The target was a Sel1 repeat protein.

Target sequence: MEKGNILAINNLGVLYDRNKNYKKAREYYLMAINKKCSFAYNNLGNLYEDIYQDYEKAKELYSKCFKETENTEALICIAKLYSNYYSDDEKAKKYLEKAMKLGNVEARHILECHFK

Starting nanobody, numbered sequentially along the chain: QVQLVESGGGLVQPGGSLRLSCAASGSTFSDITRGWYRQAPGKQRELVAHIGNFNRKDYADSVKGRFTISRDNAKNTVYLQMNSLKPEDTAVYYCNEERIPYYFTENYPPEVYDSWGQGTQVTVSS

Structure prediction before any mutation:
Amino acid sequence: MEKGNILAINNLGVLYDRNKNYKKAREYYLMAINKKCSFAYNNLGNLYEDIYQDYEKAKELYSKCFKETENTEALICIAKLYSNYYSDDEKAKKYLEKAMKLGNVEARHILECHFK
Amino acid sequence: QVQLVESGGGLVQPGGSLRLSCAASGSTFSDITRGWYRQAPGKQRELVAHIGNFNRKDYADSVKGRFTISRDNAKNTVYLQMNSLKPEDTAVYYCNEERIPYYFTENYPPEVYDSWGQGTQVTVSS
């Protein structure tokens, strides 16, 4: 019930994001973040990365997501920033290795297919 | 919504080189693959090269070793360096952007969005 309400708030943010209402998307993501929703941290990070092109704010949000929720997808999001926007494949690889060590299967796949 | 503008095509002799550019405007970028396709008269459009997340680059076998894809994220531009051009490379070259927005949610299926440029002609005279 309480967790279902948190996910519903995040999902409203996603609905507004898909409809390009970024102001409302951010408002709902922030509400869900206040309740420690890992999905909303990463979604708001993506919004700052993609729409506002504020990569430092995006990285801050992904970092807080991992620190506060241990969500390993946040580490992949950070790695993507380093590879795509900071041109730093060494740091990208380190974040992927951390995610893989914590059991993230997608990070292992990325390392095997793209960083050999 | 995304506008892709190709440039750099033209007429060259066999063995020559061209560099195509594809500038994007109005883009939002999450899980974006950008690439080049080509279409010769009477033929189907075919992949030439694409570049994705973590700088993954893939090439058609027919161009591997001769063509190089690259990108400049600051200019929102993808390049195709075409060396050792052959008459069979004659085609209209189209820039493509495939965007798969990834949202962290319960089980929404991803939506795939395609954008295409209007094409630039490359002609390699025999």

All structures and binding changes described here were computed, and none was measured.

The first mutant, F29D/N55D/E111S, was predicted to bind less well than the starting design and could not be placed reliably on the target. The binder's Phe29 and Asn55 had only grazed the target, whereas Glu111 in CDR3 had formed a salt bridge with target Arg18. Serine cannot supply that charge, and the new aspartates may have been repelled by target Asp50 and Asp89.

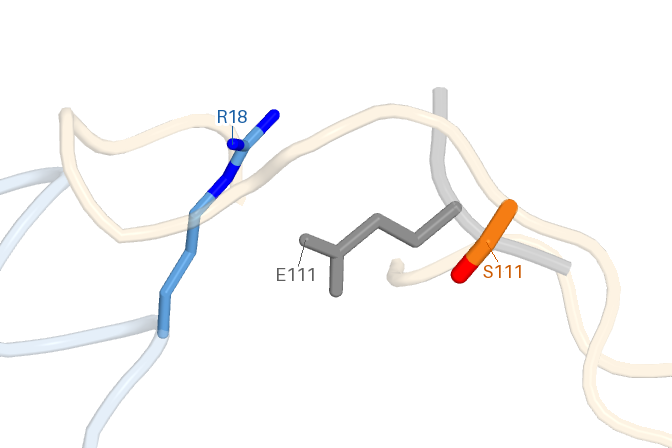
E111S near target Arg18, laid onto the earlier pose, with the old side chain gray, the new one orange and target residues blue. Here and below, any dashes link polar atoms that lie close in one sampled model; the text goes by what most predictions agree on, which may be fewer bonds.

The F29Y/D31N/R56K/E111D mutant showed improved predicted binding and became the running best. In CDR1, Tyr29 packed against target Asp50, and Asn31 replaced a salt bridge to target Lys80 with a hydrogen bond. The binder's Lys56 and Asp111 preserved both the charges and the contacts of their predecessors, at target His114 and Arg18 respectively. No single mutation could be credited.

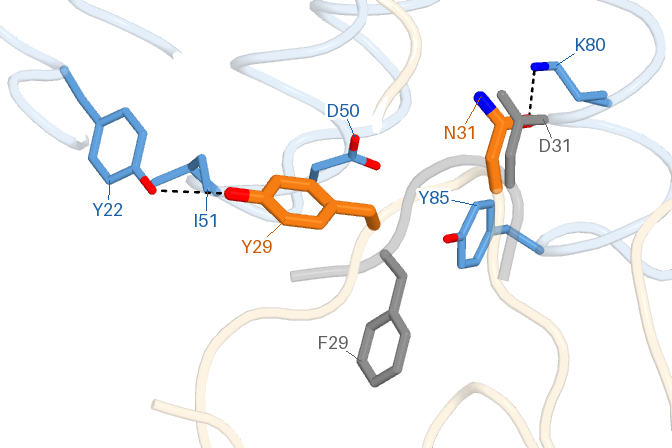
F29Y and D31N with target Asp50, Lys80 and Tyr85.

For Y108V, affinity was estimated to be close to that of the running best, which was retained. The smaller CDR3 side chain lost contact with target Val14 but still reached Arg18, while binder Ser30 gained a hydrogen bond to target Lys80. A ring at position 108 thus seemed dispensable.

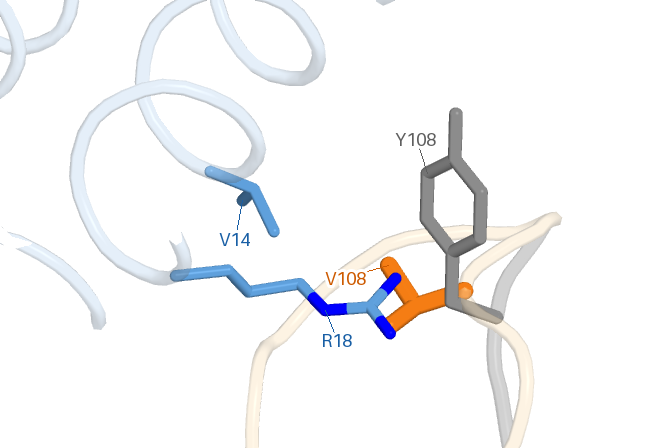
Y108V with target Val14 and Arg18.

Following F54M/N55V/K56S/Y103N, the binder was expected to bind much less tightly, and its position became uncertain. Phe54 in CDR2 had occupied a largely hydrophobic patch formed by target Ala79, Lys80, Ser83, Leu96, Ile110, His114 and Phe115. Tyr103 in CDR3 had rested against target Val14, Asp17 and Arg18. Removing both rings probably weakened two separate parts of the interface.

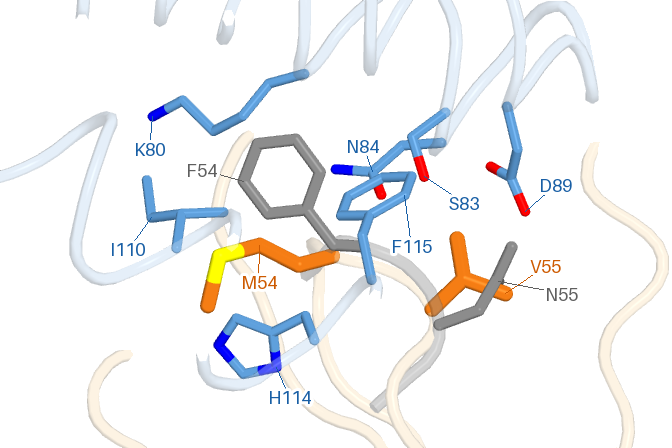
F54M and N55V laid onto the earlier pose, near target Ser83, Asp89, Ile110 and Phe115.

With F54A alone, predicted affinity fell sharply, and no dependable binding mode emerged. A methyl group cannot fill the space that the phenyl ring had occupied among target Leu96, Ile110 and Phe115. This single mutation pointed to Phe54 as an anchor.

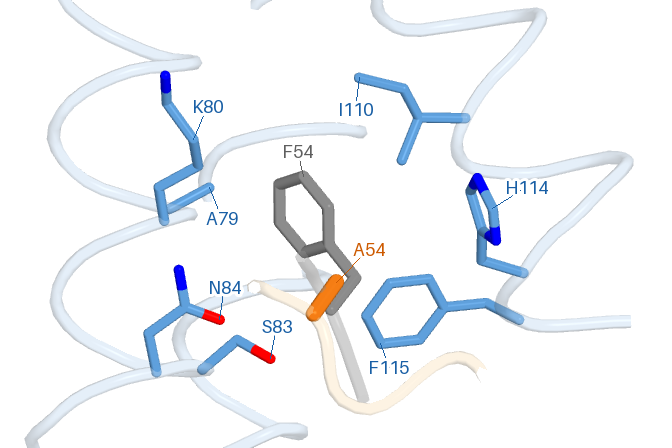
F54A laid onto the earlier pose, near target Ala79, Ile110, His114 and Phe115.

In the calculations, F104A appeared to compromise binding and left the binder's placement unresolved. Phe104 in CDR3 had packed against target Phe39, Asn42, Asn43, Glu73 and Cys77, with its backbone hydrogen-bonded to Asn10 and Asn43. Because alanine retains the same backbone groups, lost ring packing was the likelier cause, although the penalty was smaller than for F54A.

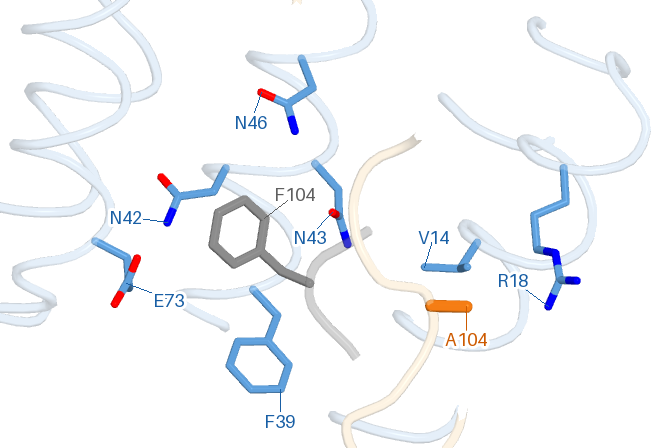
F104A laid onto the earlier pose, near target Phe39, Asn42, Asn43 and Glu73.

The P101R mutant was greatly improved in modelled binding and became the running best. Pro101 in CDR3 had made no persistent contact. Arginine formed salt bridges with target Asp17 and Asp50 and packed against Asp50 and Ile51. Its long, positively charged side chain apparently suited this acidic patch, adding interactions at a previously idle position.

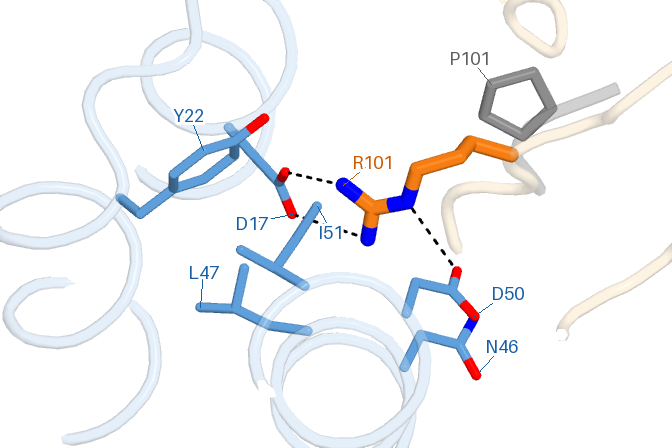
P101R with target Asp17, Asp50 and Ile51.

The affinity of T28N/F54A/Y103L/N107S was estimated to be far below that of the running best, with no reliable placement. The binder's Thr28 and Asn107 had been marginal contacts, but the rings of Phe54 and Tyr103 were both removed. F54A had been very costly alone and could have accounted for the result, even with Arg101 present.

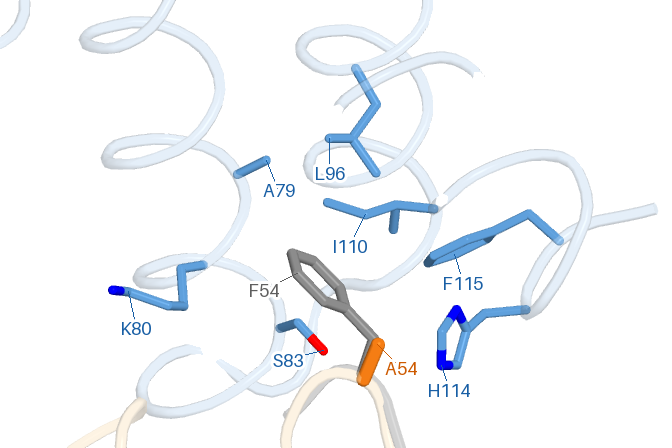
F54A laid onto the earlier pose, near target Leu96, Ile110 and Phe115.

Following S30L, the binder was predicted to bind less tightly. Like serine, this CDR1 leucine packed against target Glu49 and made a backbone hydrogen bond to Tyr85. It also reached target Lys80, while binder Tyr29 gained packing against Asp50. The contacts did not explain the decline, though a bulky nonpolar group may fit poorly among these charged residues.

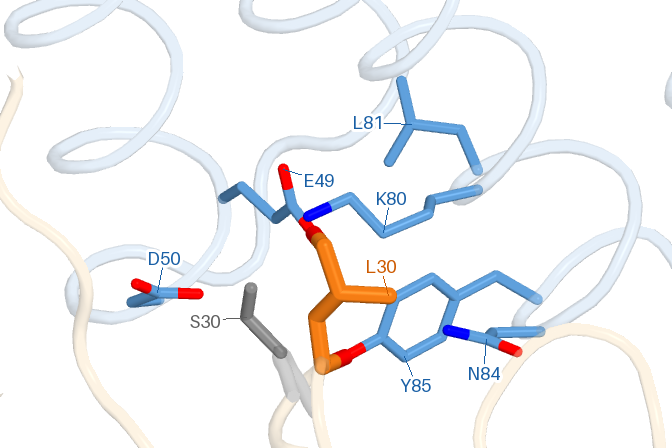
S30L with target Glu49, Asp50, Lys80 and Tyr85.

When S30H/F54I/F104Y/E106V was introduced, computed affinity dropped steeply. His30 hydrogen-bonded to target Glu49 and Asp50, and position 106 remained uninvolved. Ile54 made backbone hydrogen bonds to target Asn84 and His114 but lost packing against Ala79 and Leu96, while Tyr104 no longer packed against Glu73 or Cys77. Poorer fit at both phenylalanine sites plausibly outweighed the new polar contacts.

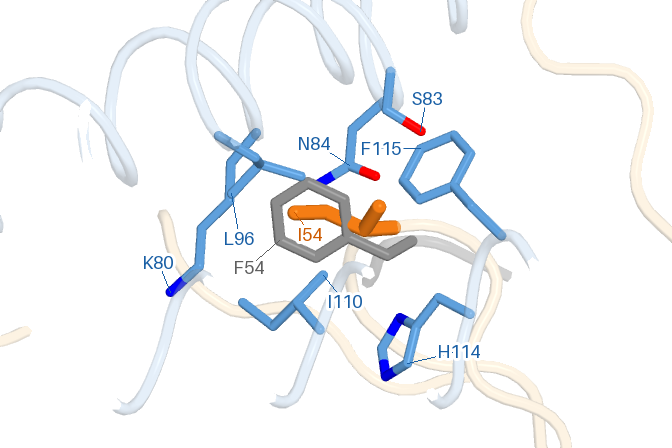
F54I with target Lys80, Ser83, Leu96, Ile110 and Phe115.

According to the predictions, F54G/N55M/Y108L/D111F severely compromised binding, and the complex was poorly defined. Glycine left no side chain for the hydrophobic patch, and Phe111 could not form the salt bridge to target Arg18. Given the earlier tolerance of valine at position 108, Y108L was a less likely cause.

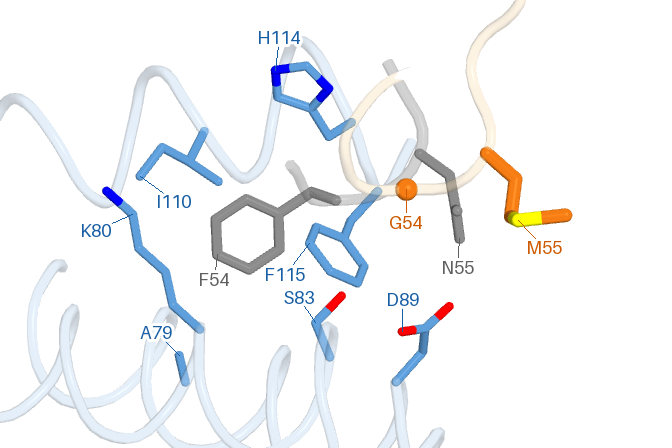
F54G and N55M near target Ser83, Asp89, Ile110 and Phe115.

The F54M/Y103R/F104P/D111Y mutant was strongly impaired in predicted binding and adopted no well-defined position. It removed the rings at 54, 103 and 104 along with the charge at 111. Proline also lacks a backbone amide hydrogen, which may have disrupted bonding to target Asn10 or Asn43. The individual effects could not be separated.

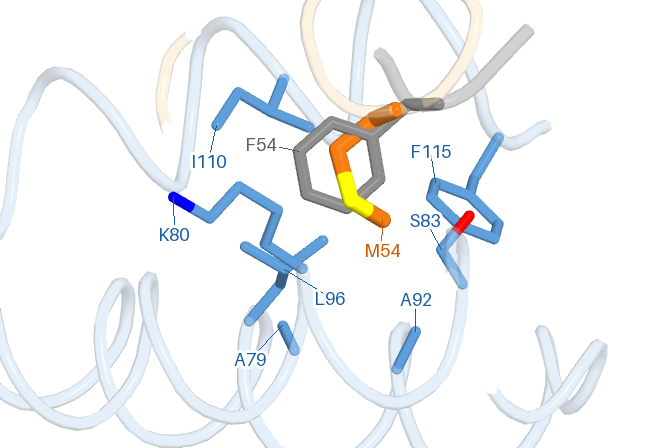
F54M near target Ala79, Leu96, Ile110 and Phe115.

For N107S, affinity was estimated to be about that of the running best, and the mutation was not carried forward. Serine in CDR3 hydrogen-bonded to target Asn11, which asparagine had only brushed, and binder Tyr29 gained packing against target Asp50. An exposed hydrogen bond may add little because it replaces one with water.

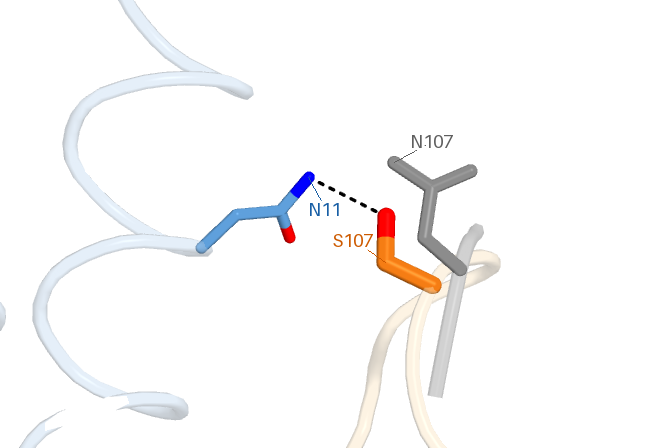
N107S with target Asn11.

Following F54Y/F104S/Y108G, the binder was expected to bind far less tightly. Tyr54 kept most of its packing but lost target Ala79. Ser104 preserved the backbone hydrogen bonds yet packed only against target Phe39. Gly108 scarcely reached target Arg18, and binder Thr105 lost contact with Val14. The thinning of CDR3 packing was a likely contributor, so the cost of the hydroxyl at position 54 remained unknown.

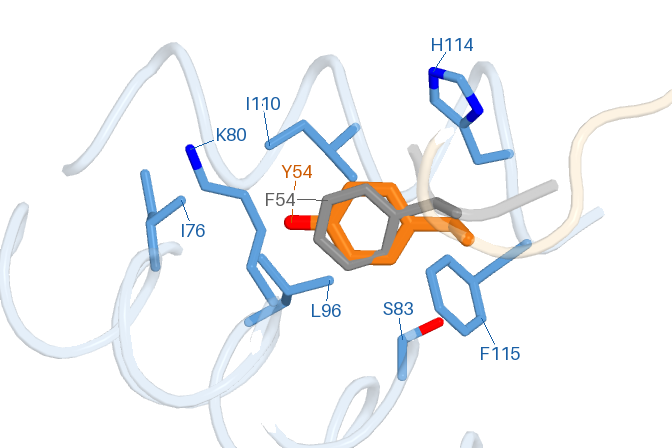
F54Y with target Leu96, Ile110, His114 and Phe115.

With Y29L/I32K/Y108F, predicted affinity rose, and this mutant became the running best. Leu29 packed against target Asp50 in place of tyrosine's contacts with Tyr85, and position 32 still made no lasting contact. Phe108 kept target Val14 and Arg18 and added Asn11 and Leu15, perhaps because the less polar ring settled closer. Elsewhere, binder Thr28 gained a hydrogen bond to the target Asp50 backbone, Ser30 packed against Tyr85, and Asn107 hydrogen-bonded to Asn11. The gain could not be assigned to one mutation.

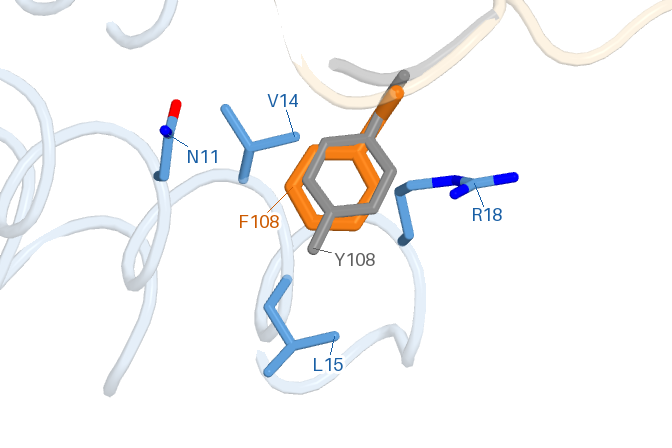
Y108F with target Asn11, Val14, Leu15 and Arg18.

This last mutant was the best design overall, carrying F29L/D31N/I32K/R56K/P101R/Y108F/E111D. Its interface was modelled with confidence, and its predicted binding was far better than that of the starting design.

Final sequence: QVQLVESGGGLVQPGGSLRLSCAASGSTLSNKTRGWYRQAPGKQRELVAHIGNFNKKDYADSVKGRFTISRDNAKNTVYLQMNSLKPEDTAVYYCNEERIRYYFTENFPPDVYDSWGQGTQVTVSS

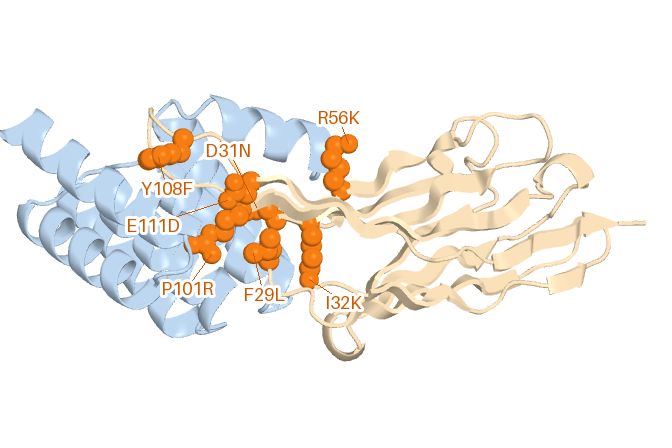
The final complex, with the target pale blue, the binder pale orange and side chains that differ from the start as orange spheres.

For this target, the predictions favored three main features in the binder: phenylalanine at 54 in the hydrophobic patch around target Leu96, Ile110 and Phe115; phenylalanine at 104 against target Phe39 and Asn43; and arginine at 101 between target Asp17 and Asp50. Each was supported by a single mutation. Tyr103 and an acidic residue at 111, both facing target Arg18, were present in every improved design but were never tested alone. Position 108 tolerated valine and held phenylalanine in the best design, while small polar residues suited positions 30 and 107. The predictions argued against shrinking either phenylalanine anchor or placing a bulky hydrophobic residue at 30, and no mutant that traded anchor packing for extra hydrogen bonds came out ahead.